The starting design is a 72-residue helical minibinder, and how it sits on its target, an LpdD-like chaperone-like domain-containing protein from Bifidobacterium, cannot be predicted with confidence. All structures and binding outcomes here come from computation rather than measurement.

The target sequence, possibly one domain of the protein: MEDMMEFGKEECGVQVRALLERQGADVLVQLVGGDVPHYGVIVTVDRAGEARSIALPSRPGHVHQETAIAEPFALRLHAALLPPGTRSDTKPDAKLGVKSGVNEKSKEGEKGVTASPLASGNVMVASGVHVNAITPKQMRAVFRMCERLGERAADWLERHPVDALEEVFASSSDTGSERIGRE

The starting binder: SESKEFVEFFNQLFKLYKKLMKLKKSGKLNEKEKEKIRKELIKLVKKYSKKIKDKKDLAKLMIFYAFLMSQL

Co-folded model of the target and the binder:
């Protein structure tokens, strides 16, 4: 029913919009704004939470600040697609889990439950927010707007969950379903 | 949400962003220049992580930091 949403914000003379579209359980968002519409980066986050990004062609010397915006946005939407009660935002505990000099990936293998929950769908964010001669104040505003739009999109997704579609493979004999009257 | 320290750290990150853009545009971003920028980024994080007490503010700045590191 509601598979298309738009969220918008304007600060410091810069407008940003998040155009959200569902396809089944998957979510696509386009972050659009600034002076020159384009696509600078695509970020994907799969159901397991693995993020990947692709920088699209751009003019020489252009640095893709869209990655700094699109990846946190995509990860927030991924978290909103996790099953309820598996989100880690219920309460920050005493220690941050930050050990001196310890990288994070070694903690996964030690603490028992290794199976990560799966989100209901994949997330893709295409970002094209470009401001000519961006100032520090404008860049802070873009980061802030995208954070707020991500919160609104995530909240909307949490309130309108859909289940992941299951794959059905036509393989192996199915002896259980034929018990009823054949033979 | 914009304390004096938040704005100071952000502005320092922005100066490094501009330096990075200039080096990329001129084709002078070699491994020596990358290492100089990495060292400056680490120095800034050490300085401001002690000054910024709001965890959410620090996390926002670390996003910009991570972006800059990814360009090196």
């Amino acid at each position: 029913m509601e598979d298309m949403m738009e969220f918008g914000k304007e600060e410091c003379g810069v407008q940003v919009r998040a155009l959200l579209e569902r396809q089944g359980a998957d979510v696509l968002v386009q972050l659009v704004g600034g002076d020159v519409p384009h696509y600078g980066v695509i970020v994907t986050v799969d159901r397991a939470g693995e993020a990947r990004s692709i920088a699209l062609p751009s003019r020489p010397g252009h640095v893709h600040q869209e990655t700094a915006i699109a990846e946190p946005f995509a990860l927030r939407l991924h978290a909103a697609l996790l099953p309820p009660g598996t989100r880690s935002d219920t309460k920050p505990d005493a220690k941050l889990g930050v050990k001196s000099g310890v990288n994070e990936k070694s903690k996964e293998g030690e603490k028992g439950v290794t199976a990560s929950p799966l989100a209901s769908g994949n997330v893709m964010v295409a970002s094209g927010v470009h401001v000519n001669a961006i100032t520090p104040k404008q860049m802070r505003a873009v980061f802030r707007m995208c954070e707020r739009l991500g919160e609104r999109a995530a909240d909307w997704l949490e309130r309108h969950p859909v289940d992941a579609l299951e794959e059905v493979f036509a393989s192996s004999s199915d002896t259980g379903s034929e018990r009823i009257g054949r033979e | 949400s914009e304390s004096k320290e938040f704005v100071e750290f952000f502005n320092q990150l922005f100066k490094l962003y501009k330096k990075l853009m200039k080096l990329k545009k001129s084709g002078k971003l070699n491994e020596k220049e990358k290492e100089k920028i990495r060292k400056e980024l680490i120095k800034l994080v050490k300085k401001y992580s002690k000054k910024i007490k709001d965890k959410k503010d620090l996390a926002k700045l670390m996003i910009f930091y991570a972006f800059l590191m990814s360009q090196l």

Each candidate carries substitutions in the binder and is compared with the working design, the best so far, from which it is made. Residues belong to the binder unless identified as the target's.

Can you tell whether Phe10→Met + Tyr17→Gln leaves predicted binding better or worse? Both aromatic residues lie in helix 1, with no contacts that can be assigned.

Worse, so the starting design stays. The candidate also lacks a reliable placement. Losing aromatic surface may hurt, but no contacts are available to support that inference.

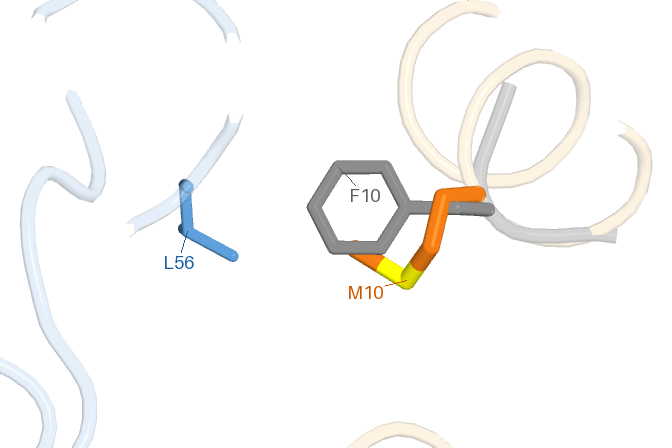
Phe10→Met is shown near target Leu56, with the old binder laid onto the new pose, the old side chain gray, the new one orange and target residues blue. Only one of the repeated predictions is pictured each time, with dashes for its possible hydrogen bonds; the text counts only contacts that most of the models share.

Does Glu2→Leu + Phe10→Thr + Ile63→Leu + Phe67→Ala favour binding or disfavour it? Glu2 is in the opening loop, Phe10 in helix 1 and the others in helix 3, all without known partners.

It is predicted to disfavour binding and is dropped. The binder's position stays uncertain, and the loss cannot be traced to any single substitution.

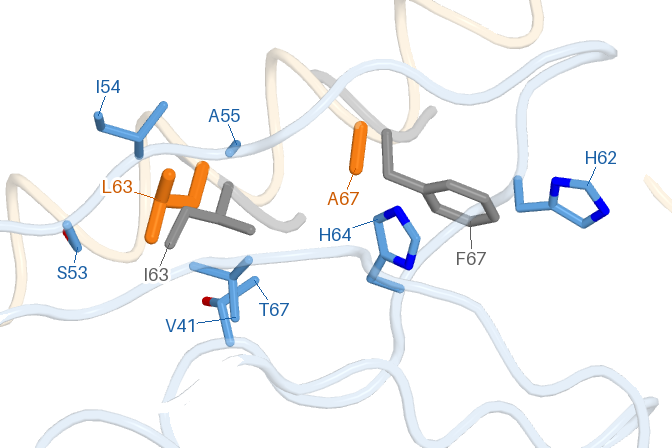
Phe67→Ala + Ile63→Leu appears with target residues including His62, His64 and Thr67, the old binder laid onto the new pose.

Which tag fits Val7→Ile, at a helix 1 position with no established contact: better, worse or tie?

Worse, by prediction, and Val7 stays. Isoleucine adds just one carbon to a branched side chain, and without a dependable pose the decline is unexplained.

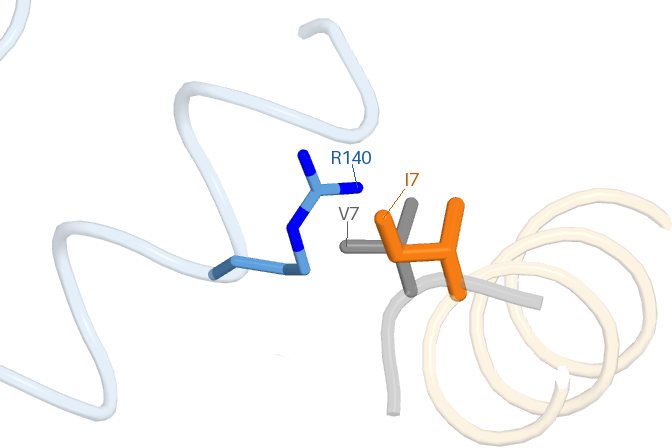
Val7→Ile is shown beside target Arg140.

What does Phe10→Ser do to affinity, replacing a helix 1 ring whose partners are undetermined?

It reduces predicted affinity, so Phe10 stays. The binder again finds no clear placement. A small polar side chain may remove hydrophobic packing, whether within the binder or against the target.

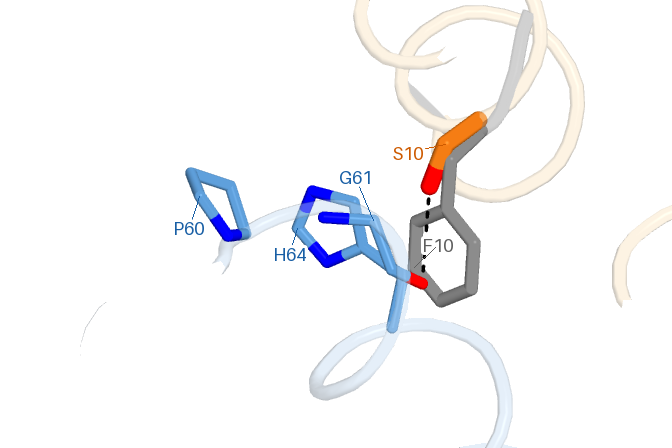
Phe10→Ser appears with target Pro60, Gly61 and His64, the old binder laid onto the new pose.

True or false: with Phe6→Tyr + Met21→Glu, both in helix 1 and neither with assignable contacts, the binder is expected to bind less well?

False; it is predicted to bind better and becomes the working design. A pose now emerges, with Glu21 resting against Val63 in a target loop and Tyr6 making no consistent contact. Glutamate may suit this spot because its carbon stem can pack while its charged tip stays in water, though neither substitution is tested alone.

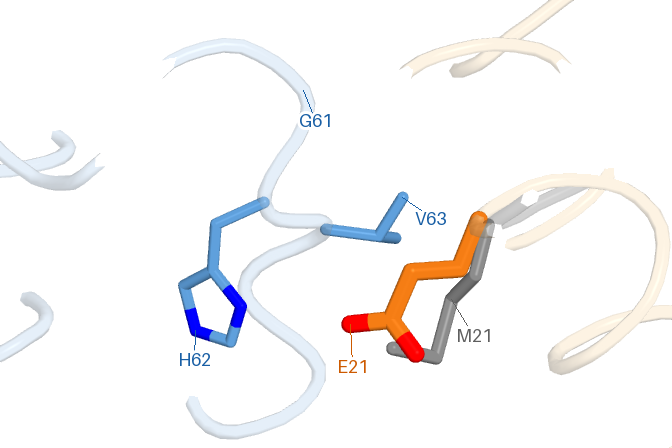
Met21→Glu is shown with target Gly61, His62 and Val63.

Lys60, in helix 3, lies against target Glu147 and forms a salt bridge with it. Does Lys60→Arg leave binding better or worse?

Better in the model, and Arg60 is carried forward. It keeps both interactions, although it also approaches the positive charge of target Arg148. Arginine's broad guanidinium group may engage the glutamate well enough to outweigh that repulsion.

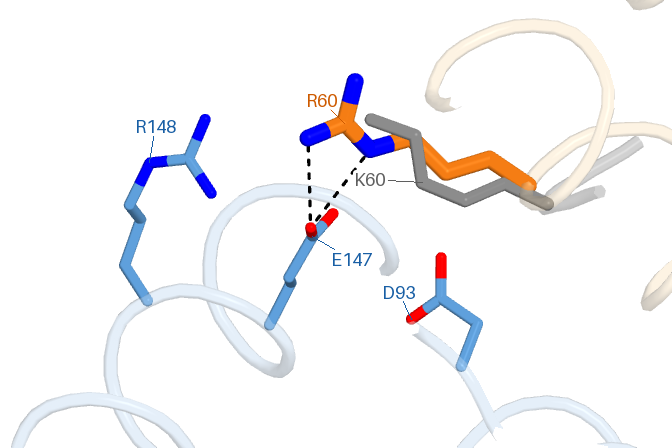
Lys60→Arg is shown with target Asp93, Glu147 and Arg148.

Is binding favoured or disfavoured by Val7→Ile + Leu20→Ala + Val45→Thr + Phe67→Trp? Val7 touches target Arg140, Leu20 meets target Val63, and Val45 in helix 2 has no regular partner. Phe67 nestles among target Val63, His64, Gln65, Thr67 and Ala68.

Disfavoured, the prediction says, and nothing is kept. Ile7 retains its contact and Thr45 gains none, but Ala20 no longer reaches the target. Trp67 loses target His64 and Gln65, and Tyr17 stops packing against that same glutamine. A shortened side chain and an enlarged ring together probably loosen the fit around the target loop.

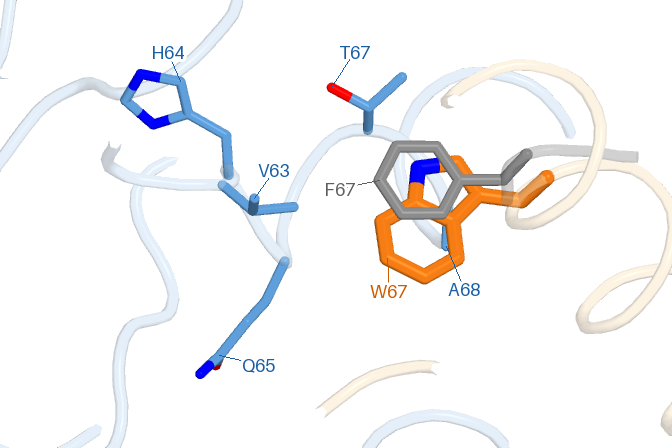
Phe67→Trp is shown with target Val63, His64, Gln65, Thr67 and Ala68.

Asn11 in helix 1 hydrogen-bonds to target Arg140, while Lys56 in helix 3 grazes target Asp93. Excuse the basic question, but what does Asn11→Gln + Lys56→Arg do to affinity?

It lowers computed affinity, and the working design stands. Gln11 trades the hydrogen bond for contact with target Pro136. Arg56 bridges to target Glu147 and Glu151 but sits near target Arg148. Elsewhere, Glu2 and Tyr6 settle against target Arg140, Arg60 nears target Arg144, and Leu20 leaves target Val63. Crowded positive charges and lost loop packing may outweigh the new salt bridges.

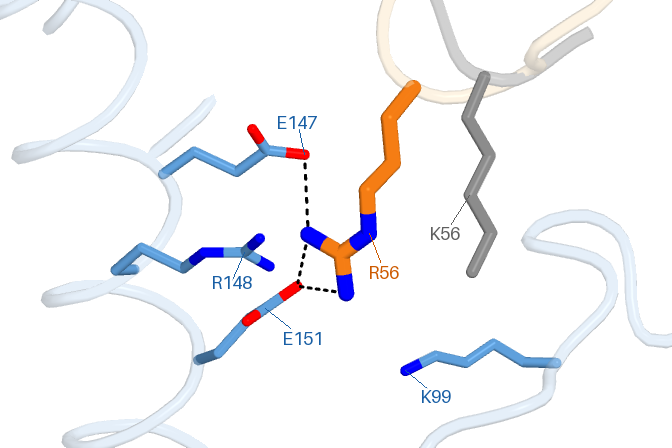
Lys56→Arg is shown with target Lys99, Glu147, Arg148 and Glu151.

True or false: Asn11→Gly + Phe14→Val + Ala59→Arg + Phe64→Leu weakens predicted binding? In helix 1, Asn11 bonds to target Arg140 and Phe14 covers target Ile134, Thr135, Pro136 and Met139. In helix 3, Ala59 has no lasting contact and Phe64 meets target Met139 and Phe143.

True, so the candidate is set aside. Gly11 loses contact, Val14 reaches only target Pro136, and Leu64 only target Phe143. Arg59 approaches the like-charged target Arg76. Lys56 gains salt bridges to target Glu147 and Glu151, and Glu2 reaches target Arg144, but these apparently cannot replace the lost hydrophobic coverage. Glycine may also destabilize the helix.

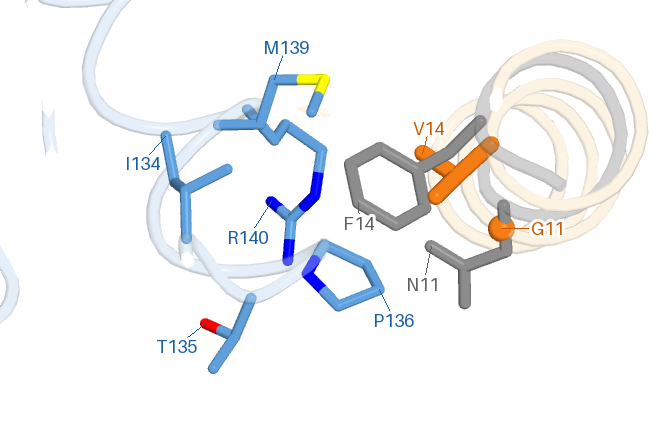
Phe14→Val + Asn11→Gly is shown with target Ile134, Thr135, Pro136, Met139 and Arg140.

Tyr6 only brushes target Arg140, while Leu20 leans on target Val63. Would you expect better or worse binding from Tyr6→Arg + Leu20→Glu?

Far worse, as computed, and both are discarded. The binder can no longer be placed reliably. Glutamate is probably a poor partner for the target valine, while arginine could repel target Arg140 or disturb the binder's fold.

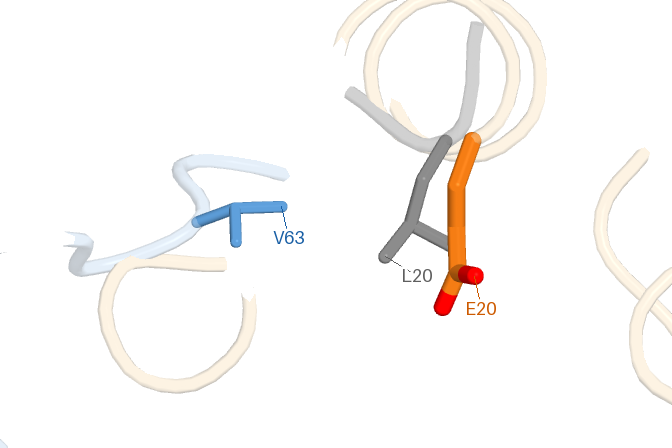
Leu20→Glu appears beside target Val63, the candidate laid onto the earlier design's pose.

Does Phe10→Tyr + Glu21→Met + Arg60→Gln + Ile63→Pro work for binding or against it? Phe10 contacts target Met139, Arg140 and Phe143, Glu21 touches target Val63, Arg60 pairs with target Glu147, and Ile63 rests on target Pro72.

Strongly against it in the prediction, leaving the working design unchanged. No trustworthy pose remains. Proline lacks the backbone hydrogen that helps hold a helix together, so it may distort helix 3. Removing the salt bridge and adding a hydroxyl to a largely hydrophobic patch could also contribute.

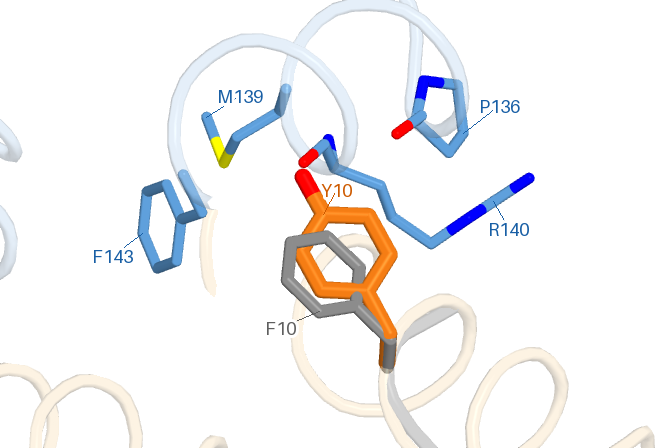
Phe10→Tyr appears with target Pro136, Met139, Arg140 and Phe143, the candidate laid onto the earlier design's pose.

Tyr17 contacts target Val63, Gln65 and Met139, hydrogen-bonding to the glutamine, while Ala59 has no stable partner. How would you tag Tyr17→Met + Ala59→Lys: better, worse or tie?

Better, by prediction, and both join the working design. Met17 touches only target Met139, and Lys59 sits near the positive target Arg76. Glu2 gains target Arg140 and Arg144, and Phe10 exchanges target Phe143 for Pro136. Asn11 loses its hydrogen bond, and Lys24 leaves target Val63. Flexible methionine may let helix 1 settle differently, but these mixed changes do not clearly explain the gain.

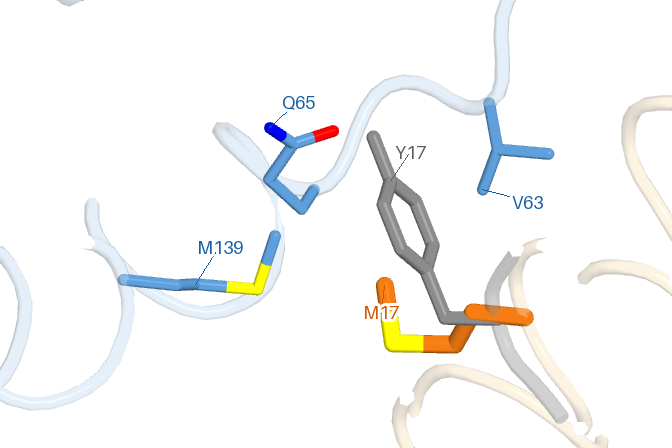
Tyr17→Met is shown with target Val63, Gln65 and Met139.

What happens to affinity with Val7→Gln + Phe10→Trp + Phe14→Trp + Phe64→Ala? Val7 meets target Arg140, and Phe10 touches target Pro136, Met139 and Arg140. Phe14 spans target Ile134 to Pro136 plus Met139, and Phe64 lies against target Phe143.

Predicted affinity falls sharply, and the candidate is dropped. Its placement becomes uncertain. Two bulky tryptophans may overcrowd a surface that accommodates phenylalanines, while alanine removes an aromatic contact and glutamine makes a packing position polar.

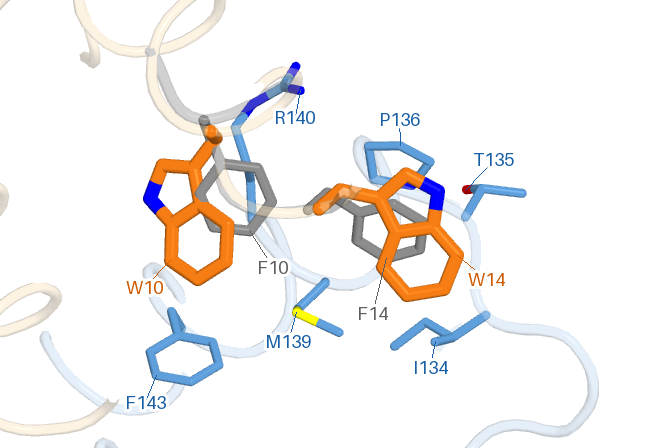
Phe14→Trp + Phe10→Trp appears with target residues including Pro136, Met139 and Phe143, the candidate laid onto the earlier design's pose.

True or false: Val7→Ile + Phe9→Trp + Val45→Thr + Gln71→Lys reduces modelled binding? Val7 touches target Arg140, while the others, in helices 1, 2 and 3 respectively, make no persistent target contact.

False; modelled binding improves, and all four are kept. Ile7 still touches target Arg140 and the others still lack partners, so contacts do not explain the result. An effect on the binder's own structure is possible. Val7→Ile alone fares worse in the starting design, so it cannot simply take the credit.

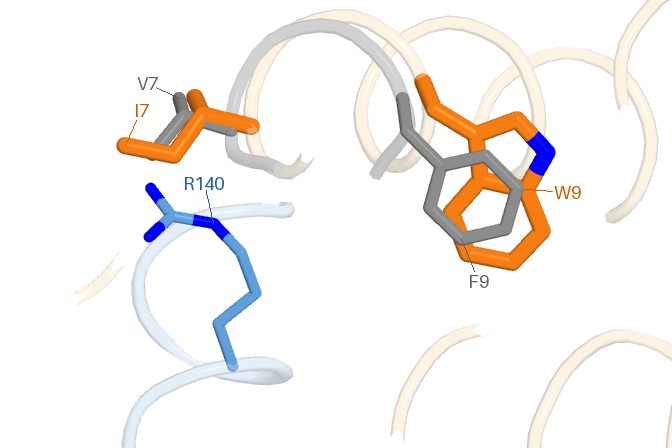
Val7→Ile + Phe9→Trp is shown with target Arg140.

Is binding better or worse after Lys15→Ala + Glu21→Met + Lys56→Leu + Lys59→Arg? Lys15 in helix 1 has no regular contact, Glu21 now rests on target His62, Lys56 skims target Glu151, and Lys59 lies near target Arg76.

It is predicted to be far worse, and none is adopted. Ala15 has no partner, Met21 moves to target Val63, and Leu56 grazes target Glu147. Arg59 bridges to that glutamate while remaining near target Arg76. Phe10 swaps target Pro136 for Phe143, Asn11 regains its bond to target Arg140, and Phe64 gains target Met139. Meanwhile Glu2 stops packing against target Arg144, and Ile63 leaves target Phe143. The binder may shift unfavourably, although the contacts do not account for so large a decline.

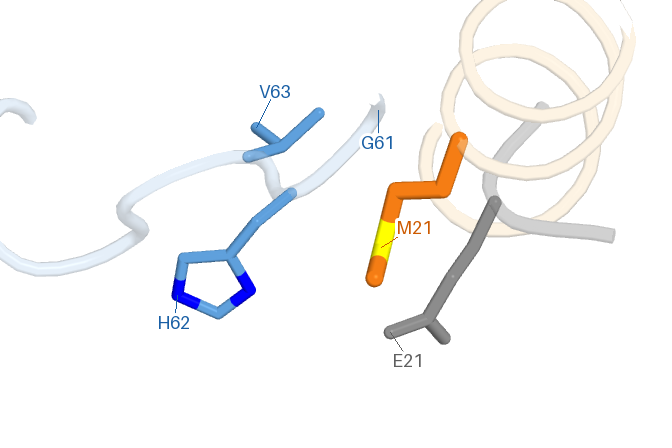
Glu21→Met is shown with target Gly61, His62 and Val63.

The best design overall carries Phe6→Tyr + Val7→Ile + Phe9→Trp + Tyr17→Met + Met21→Glu + Val45→Thr + Ala59→Lys + Lys60→Arg + Gln71→Lys. It is predicted to bind far better than the start, with a confidently modelled interface.

Its sequence: SESKEYIEWFNQLFKLMKKLEKLKKSGKLNEKEKEKIRKELIKLTKKYSKKIKDKKDLKRLMIFYAFLMSKL

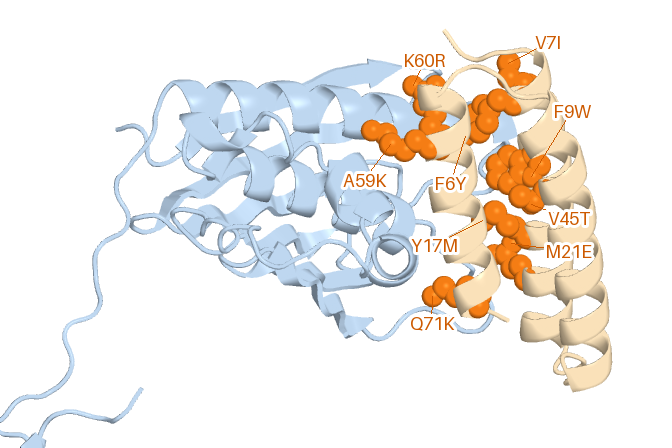
The whole final complex shows the target in pale blue and the binder in pale orange, with side chains that differ from the start as orange spheres.

What, then, does this target want from a binder?

The predictions favour a hydrophobic face built from helices 1 and 3. Phe10, Phe14 and Met17 gather around target Met139, with both rings also covering target Pro136. Ile63 and Phe64 meet target Ala68 and Phe143, while Leu20 and Phe67 hold the target loop at Val63. Charged residues surround this face: Glu2 forms salt bridges with target Arg140 and Arg144, Glu21 rests on target His62, and Arg60 pairs with target Glu147. Arginine over lysine at position 60 is the only gain isolated by a single substitution.

The predictions discourage shrinking the interface phenylalanines or enlarging them to tryptophan, shortening or charging Leu20, returning methionine to position 21, and putting proline in helix 3, although most of this evidence comes from combined substitutions. Extra salt bridges from positions 56 or 59 do not rescue candidates that also lose packing elsewhere.